# Mutating a nanobody against a Sel1 repeat protein

Target, a Sel1 repeat family protein from Pseudomonadaceae: MRTLNVSSFIFGLAIHCAPVFASTLSPAAEQHYEQARSSLEQAQQMLADSKGFSAGKLEVVIDNANAELQKATELGHPAAAFFQARLILNMPGSDTEKRSQACSLLESWAEKGFVAAAVMNFRKCDRSYLRFDDASPEHQAVLRALSSSLAGSDPAQAHYPFPQDASQCFGAGATEIVALSQAQFRAEAEYILGSTQQPEDADTAKRLVAWLDASADHGCQMAMDPRPFLRKLSGNQ

Starting nanobody: QVQLVESGGGLVQAGGSLRLSCAASGSPFRPNLMGWYRQAPGKQRELVAAILYDGDIDYADSVKGRFTLSRDNAKNTVYLQMNSLKPEDTAVYYCNVRFYRQYWGQGTQVTVSS

The two are predicted to dock like this:
């Protein structure tokens, strides 16, 4: 007696495995994140209102966003961690301890493949780069986090796009906020890796060209201008 | 070759103002950072102010509120407006520009007399 159901058992098992387990985030984490995003959008609308707004009401809205971001971040939500860090790092007068914690959070997520966090970590947290200390362990750790973020899958893929303040690859040349996809953040990270390290010898120059090639392939026009110069230093014409 | 053209230094009385400028040319890179450092006789070179491509600025505490850094990305030029100058601001001021590596200007003397 031949079983007619062997193929349907195999197909049934394959159907159950793929889409349900792509996300590890709890519904509670997503709910806290969405509440925070709603509060942040409300705050942006209040700040843009030319007729003014209540400073006390704005403070309550921002406090609510912070509390919801904190809850979602504690539940392992990568996008909540990104917006929590962005809020702290963009706020004038935030204290050194809060800034340090935000930077550690970004570095941790960058090492897990979150490229938008890696880009913000470089832009907002690399104080050694601001002091032109390229050999510092701090600067090298930020560069390693950038390269790590480009390996493997991005834990925040489902939550792209994210805001980038003054994108070098995709901005209009002004200091505007541009929402970037995961692929566009990869191009930003690759551009940073190719344009912020010294080509002291041919081997280094070759690695920088490889980063700029990858960035250009991902749509960063800024990556095209330096390549001929670096190819000469690498010994490749 | 990268060239940095500095201007605007000189002698000024305490309380006066000066404006330094530095234009970068000769690189196919767009600068990631432009800024000013200073070195007084017998002292180490110190940051005065630096501006990133996106407009973020880092000022030394000793100059906050008195100095203003600005940048013209189209001209690859950075400006340092120095107001309320003090004798302790006397130093050689160096333009610094960061592409893939850092470049230094030859320096311009600022002297603030009592």
């Amino acid at each position: 007696m031949r079983t007619l159901n062997v193929s349907s058992f195999i197909f049934g098992l394959a159907i159950h495995c793929a889409p349900v387990f792509a996300s590890t985030l709890s519904p509670a984490a997503e709910q806290h994140y969405e509440q925070a995003r709603s509060s942040l959008e409300q705050a942006q609308q209040m700040l843009a209102d030319s007729k003014g707004f209540s400073a006390g009401k704005l403070e309550v809205v921002i406090d609510n966003a912070n509390a919801e971001l904190q809850k979602a971040t504690e539940l392992g939500h990568p996008a909540a961690a990104f917006f929590q860090a962005r809020l702290i790092l963009n706020m004038p007068g935030s204290d050194t301890e809060k800034r340090s914690q935000a930077c550690s959070l970004l570095e941790s997520w960058a090492e897990k493949g979150f490229v938008a966090a890696a880009v913000m970590n470089f832009r907002k947290c690399d104080r050694s780069y601001l002091r032109f200390d390229d050999a510092s362990p701090e600067h090298q750790a930020v560069l390693r986090a950038l390269s790590s973020s480009l390996a493997g899958s991005d834990p925040a893929q489902a939550h792209y796009p994210f805001p980038q303040d003054a994108s070098q690859c995709f901005g209009a040349g002004a200091t505007e906020i541009v929402a970037l996809s995961q692929a566009q953040f990869r191009a930003e990270a690759e551009y940073i890796l190719g344009s912020t390290q010294q080509p002291e010898d041919a081997d280094t120059a070759k690695r920088l060209v490889a980063w700029l090639d990858a960035s250009a392939d991902h749509g960063c026009q800024m990556a095209m201008d330096p390549r001929p110069f670096l190819r000469k230093l690498s010994g490749n014409q | 070759q990268v060239q940095l053209v500095e201007s605007g230094g000189g002698l000024v009385q305490a309380g006066g103002s000066l404006r330094l400028s530095c234009a970068a040319s000769g690189s196919p890179f767009r600068p990631n950072l432009m800024g000013w450092y200073r070195q007084a006789p017998g002292k180490q070179r110190e940051l005065v102010a630096a501006i990133l491509y996106d407009g973020d600025i880092d000022y030394a505490d000793s100059v906050k509120g008195r100095f203003t850094l600005s940048r013209d990305n189209a001209k690859n030029t950075v400006y340092l407006q120095m107001n309320s100058l003090k004798p302790e601001d006397t130093a050689v001021y160096y333009c610094n520009v960061r592409f893939y590596r850092q470049y230094w200007g030859q320096g311009t003397q600022v002297t603030v007399s009592s």

The site is largely helical, with adjoining loops. At the start, the nanobody contacts a hydrophobic patch on the target (Tyr129, Leu130, Phe132), the polar Gln168 and Ser195, and a helical stretch bearing Met222, Pro226 and Phe229. Numbering runs sequentially along each chain, not by an antibody scheme, and every mutation is in the nanobody. All structures and binding effects come from computation, not measurement.

## Step 1

In CDR3, arginine 98 goes to lysine and phenylalanine 99 to tyrosine. Arg98 lies against the target's Tyr129 and Phe132, hydrogen-bonds to the Phe132 backbone and forms a salt bridge with Asp134. Phe99 only grazes Tyr129 and Ser195.

Predicted affinity increases, and both mutations are kept. Lys98 retains the packing without either polar bond, while Tyr99 remains peripheral. The salt bridge seems dispensable, but the contacts do not explain the gain.

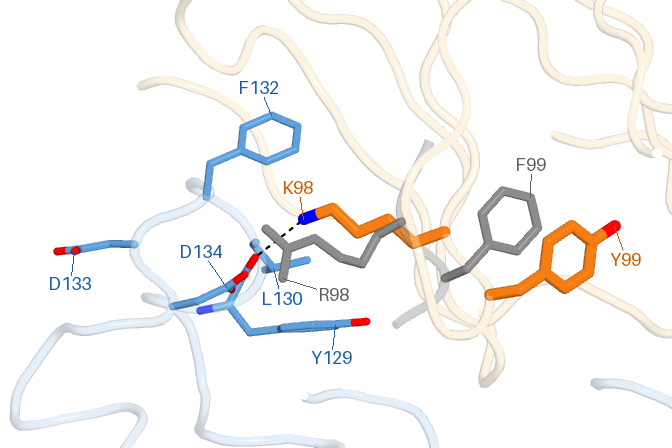
Arginine 98 to lysine and phenylalanine 99 to tyrosine near target Tyr129, Phe132 and Asp134, with old side chains gray, new ones orange and target residues blue. Each close-up shows one of several predicted models, with close polar atoms joined by dashes; the discussion ignores those that don't recur across predictions.

## Step 2

Two CDR2 residues change: leucine 52 to tyrosine and tyrosine 53 to serine. Leu52 rests on the target's Leu130, and Tyr53 on Ala166 and Gln168.

Predicted binding is far weaker, with no reliable docked structure. A ring at 52 may crowd the interface, or serine at 53 may give up too much surface.

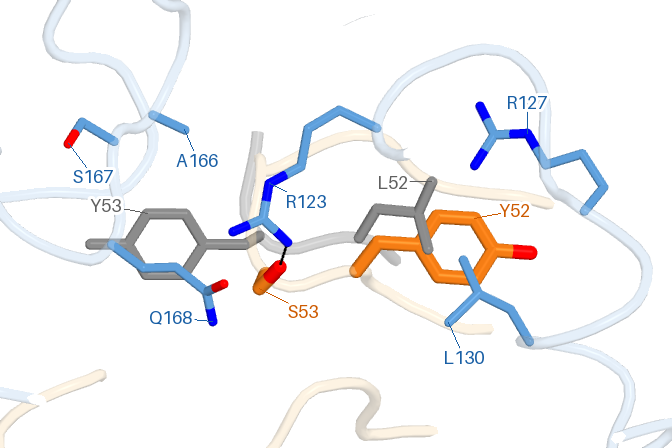
Leucine 52 to tyrosine and tyrosine 53 to serine, with target Leu130, Ala166 and Gln168.

## Step 3

This step takes aspartate 54 to asparagine and tyrosine 100 to histidine. Asp54 pairs with the target's Lys124, and Tyr100 lies on Pro226 and Phe229.

The variant scores far below the best design so far and cannot be placed confidently. The smaller, more polar histidine may suit that hydrophobic surface poorly, though the lost charge could also contribute.

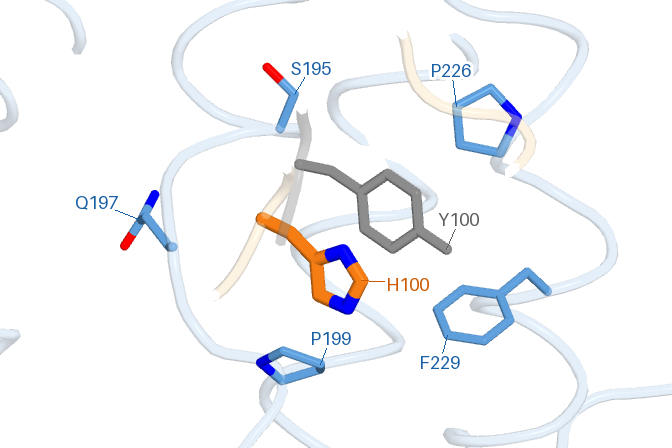
Tyrosine 100 to histidine, near target Ser195, Pro226 and Phe229.

## Step 4

Leucine 33 to phenylalanine, in CDR1, accompanies aspartate 54 to leucine. Leu33 contacts the target's Leu130, and Asp54 has its salt bridge to Lys124.

The pair is expected to reduce affinity sharply, and the binding mode becomes uncertain. Phenylalanine may be too bulky, or leucine ill-suited to a charged neighborhood.

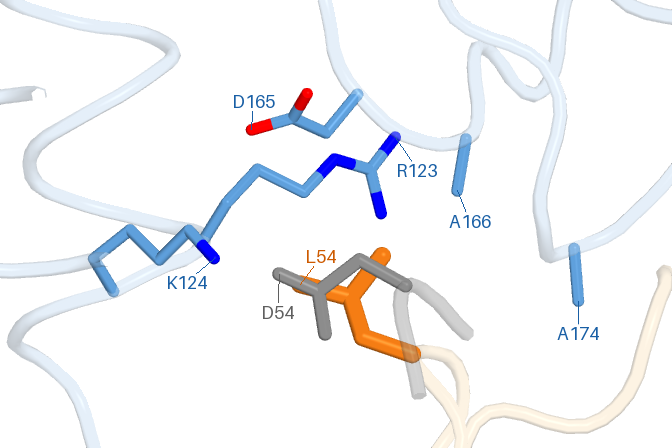
Aspartate 54 to leucine, beside target Arg123 and Lys124.

## Step 5

Here tyrosine 99 returns to phenylalanine and glutamine 102 goes to proline. Tyr99 skims the target's Tyr129 and Ser195, while Gln102 leans on Phe132.

Predicted affinity is essentially unchanged, and neither mutation is retained. Phe99 brushes Ser195, Pro102 brushes Gln198, and the nanobody's Phe29 picks up Phe229. Neither mutated position appears critical in this design.

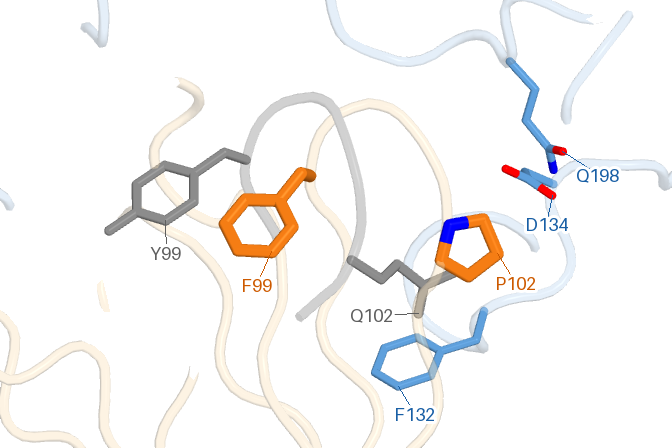
Tyrosine 99 to phenylalanine and glutamine 102 to proline, with target Phe132, Asp134 and Gln198.

## Step 6

The mutations are leucine 52 to serine and lysine 98 to valine. Leu52 sits against the target's Leu130, and Lys98 against Tyr129 and Phe132.

This variant outperforms in silico and becomes the best design so far. Ser52 hardly reaches Leu130, and Val98 packs on Phe132 alone. The nanobody's Gln102 leaves Phe132, while its Arg30 gains packing and hydrogen bonds with Gln168. The two smaller side chains may let the nanobody settle more snugly.

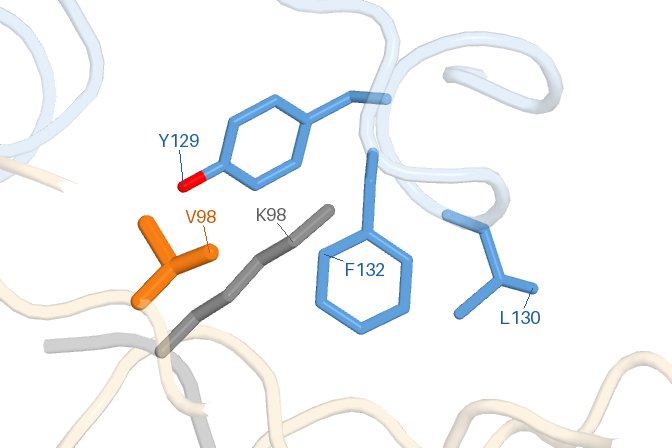
Lysine 98 to valine, facing target Tyr129, Leu130 and Phe132.

## Step 7

Leucine 33 goes to isoleucine and tyrosine 53 to asparagine. Leu33 now spans the target's Tyr129, Leu130 and Phe132, and Tyr53 covers Ala166 and Gln168.

Predicted affinity decreases. The nanobody shifts: Ile33 misses Phe132, and Asn53 hydrogen-bonds to Gln168 but loses Ala166. Arg30 trades its packing and backbone bonds at Gln168 for a different hydrogen bond there. New polar contacts, including one from Asp54 to the target's Arg123, apparently cannot offset the lost packing.

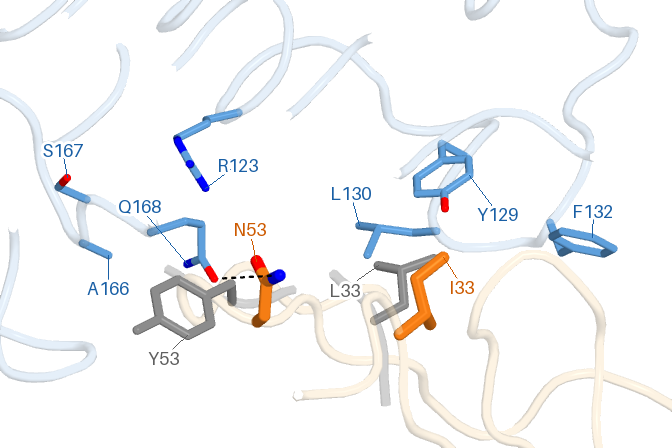
Leucine 33 to isoleucine and tyrosine 53 to asparagine, with target Leu130, Phe132, Ala166 and Gln168.

## Step 8

Asparagine 32 to phenylalanine is paired with tyrosine 99 to valine. Asn32 touches the target's Tyr129 and hydrogen-bonds to Gln168 and Ser195. Tyr99 now bonds to Asp225 and rests on Pro226.

Modelled binding is much weaker, and no dependable pose emerges. Phenylalanine cannot supply asparagine's side-chain hydrogen bonds, a plausible cause, though valine's share is unknown.

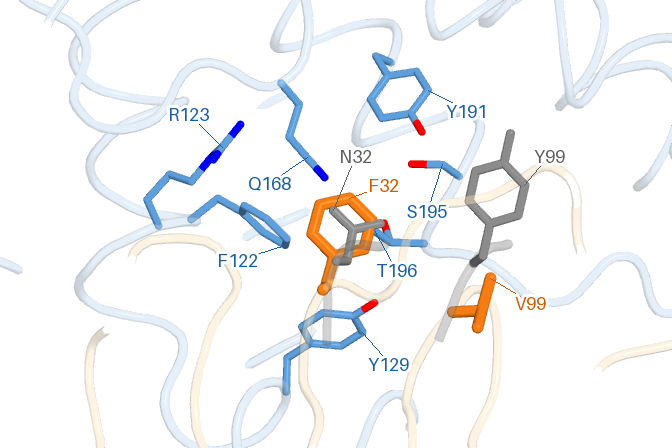
Asparagine 32 to phenylalanine and tyrosine 99 to valine, among target Tyr129, Gln168, Tyr191 and Ser195.

## Step 9

Next come leucine 33 to arginine and arginine 101 to isoleucine. Leu33 occupies the target's hydrophobic patch, and Arg101 lies along Phe229.

Predicted affinity falls steeply, leaving the docking unresolved. Burying a charge in the patch is probably costly, although the change at 101 may add to the loss.

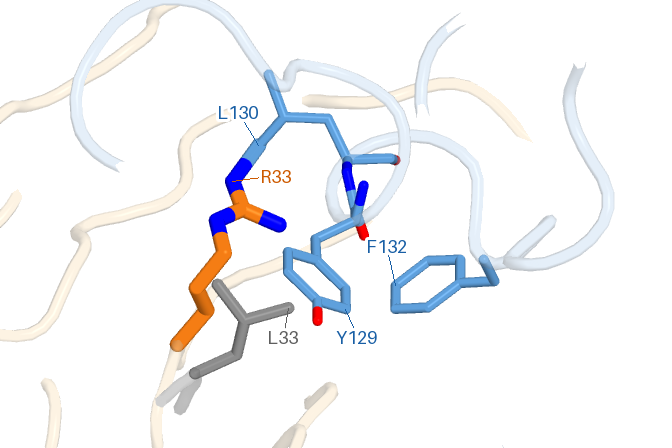
Leucine 33 to arginine, against target Tyr129, Leu130 and Phe132.

## Step 10

Both changes are in CDR1: arginine 30 to methionine and leucine 33 to methionine. Arg30 hydrogen-bonds to the target's backbone at Gln168 and Gly171 and contacts Met222. Leu33 sits on the hydrophobic patch.

The variant scores well below the best design so far. Met33 preserves the patch contacts, but Met30 keeps only Met222. The nanobody's Asp54 and Arg101 also lose their partners, despite some new contacts elsewhere. Losing arginine's bonds to the target loop is the likelier cause.

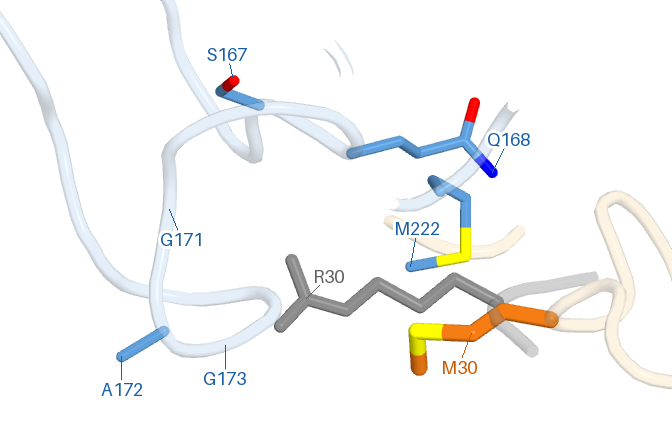
Arginine 30 to methionine, near target Gln168, Gly171 and Met222.

## Step 11

Aspartate 56 goes to alanine and tyrosine 99 to leucine. Asp56 is at the fringe of the target's Arg123, Lys124 and Leu130, while Tyr99 engages Asp225 and Pro226.

The two designs score about level, so the earlier one stays. Ala56 packs on Leu130, Leu99 only skirts Tyr191 and Ser195, and the nanobody's Gln102 regains Phe132. Either the Asp225 bond matters little or these gains balance its loss.

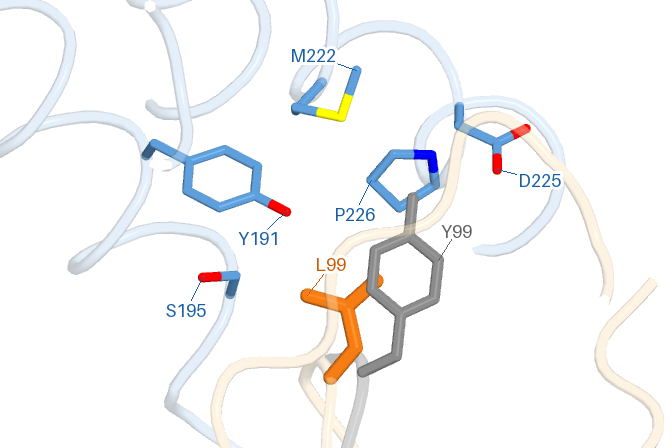
Tyrosine 99 to leucine, with target Tyr191, Ser195, Asp225 and Pro226.

## Step 12

In CDR2, aspartate 54 becomes serine and aspartate 56 becomes glutamine. Asp54 contacts the target's Arg123 and pairs with Lys124, whereas Asp56 makes only glancing contact.

Predicted binding is stronger, and both mutations carry forward. Ser54 hydrogen-bonds to the Arg123 backbone, and Gln56 reaches Leu130. Close fit seems to count for more here than charge pairing, though neither mutation is tested alone.

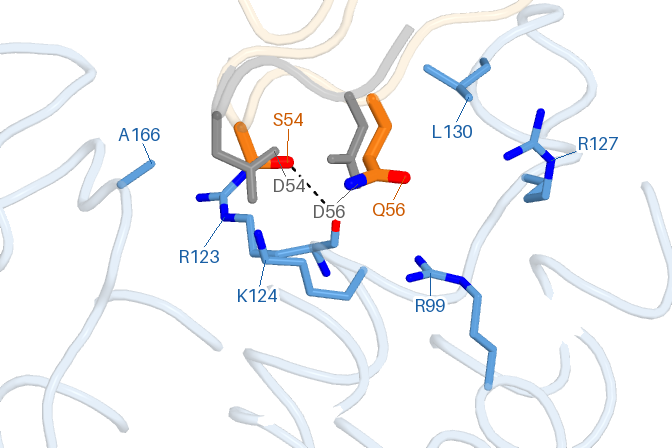
Aspartate 54 to serine and aspartate 56 to glutamine, beside target Arg123, Lys124 and Leu130.

## Step 13

This step combines arginine 30 to serine with arginine 101 to tyrosine. Arg30 grips the target's Gln168 and Gly171 and touches Met222, while Arg101 meets Phe229.

The variant underperforms in silico. Ser30 just brushes Met222, Tyr101 finds no stable partner, and Ser54 loses its hydrogen bond. The nanobody's Phe29 gains Met222 and Asp225, but this probably cannot replace the arginines' contacts.

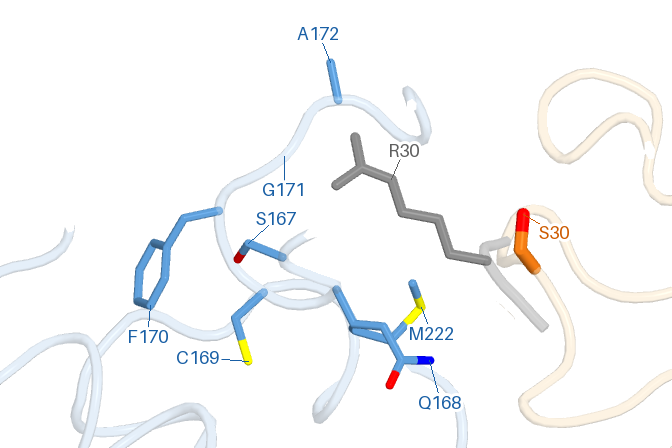
Arginine 30 to serine, with target Gln168, Gly171, Ala172 and Met222.

## Step 14

Leucine 33 to arginine now comes with tyrosine 100 to glutamate. Leu33 lies on the target's Tyr129, Leu130 and Phe132, and Tyr100 on Pro226 and Phe229.

Computed affinity drops greatly, and no convincing complex forms. Each mutation puts a charge against a hydrophobic surface, so either could be responsible.

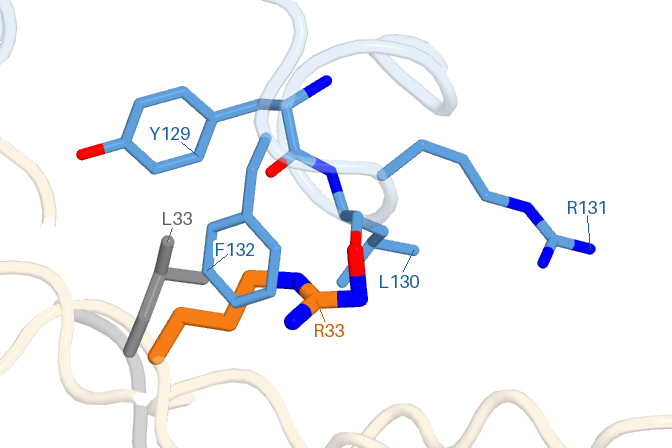
Leucine 33 to arginine, with target Tyr129, Leu130, Arg131 and Phe132.

## Step 15

Aspartate 58 goes to phenylalanine in CDR2. Asp58 touches the target's Leu130 and forms a salt bridge with Arg131.

The mutation is expected to enhance affinity and is kept. Phe58 packs on both residues without the salt bridge. As the only change, it earns the credit, probably because its ring suits leucine and can lie along the arginine side chain.

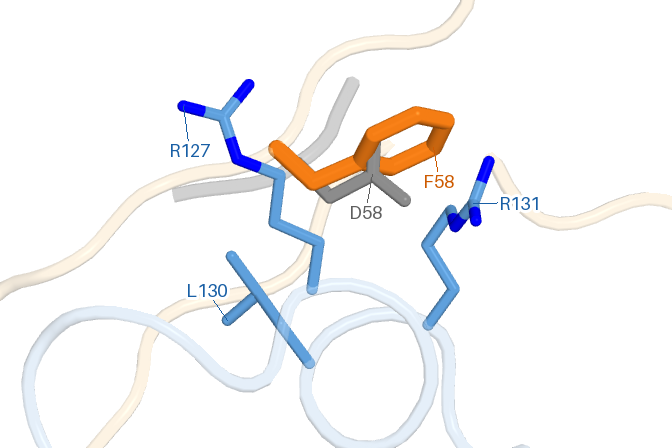
Aspartate 58 to phenylalanine, near target Arg127, Leu130 and Arg131.

## Step 16

The mutations are proline 31 to lysine and serine 54 to leucine. Pro31 lightly touches the target's Gln168, and Ser54 nestles against Arg123, bonding to its backbone.

Predicted binding is far weaker, with no trustworthy pose. Leucine lacks serine's hydroxyl and may not fit, while removing proline may loosen CDR1.

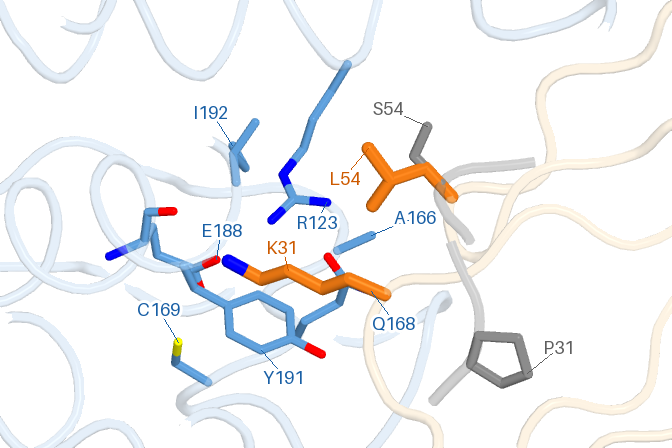
Proline 31 to lysine and serine 54 to leucine, laid onto the earlier design's pose near target Arg123, Gln168 and Tyr191.

## What the predictions favor

The best design overall comes from step 15: QVQLVESGGGLVQAGGSLRLSCAASGSPFRPNLMGWYRQAPGKQRELVAAISYSGQIFYADSVKGRFTLSRDNAKNTVYLQMNSLKPEDTAVYYCNVVYYRQYWGQGTQVTVSS

It carries Ser52, Ser54, Gln56, Phe58, Val98 and Tyr99. Its interface is confidently modelled, and its predicted binding is far stronger than the starting nanobody's.

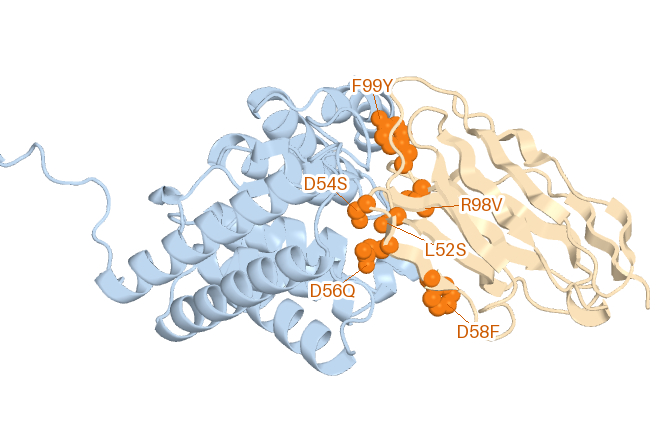
The final complex, with the target pale blue, the nanobody pale orange and side chains that differ from the start as orange spheres.

The predictions favor hydrophobic cover for the target's Leu130 and Phe132, supplied by nanobody Leu33, Val98 and Phe58. They favor hydrogen bonding from Arg30 to the target's loop backbone at Gln168 to Ala172, and from Asn32 to Gln168 and Ser195. Aromatic side chains seem suited to position 53, against Ala166 and Gln168, and position 100, against Pro226 and Phe229. Small serines work at 52 and 54, glutamine fits at 56, and 99 tolerates several side chains.

Salt bridges to the target's Lys124, Arg131 and Asp134 all appear expendable. The changes to avoid are replacing Arg30, Asn32 or Leu33, shrinking Tyr53, putting histidine or a charge at 100, and adding bulk at 52 or 54. Because these warnings come from paired mutations, each is less certain than the preference for phenylalanine over aspartate at 58.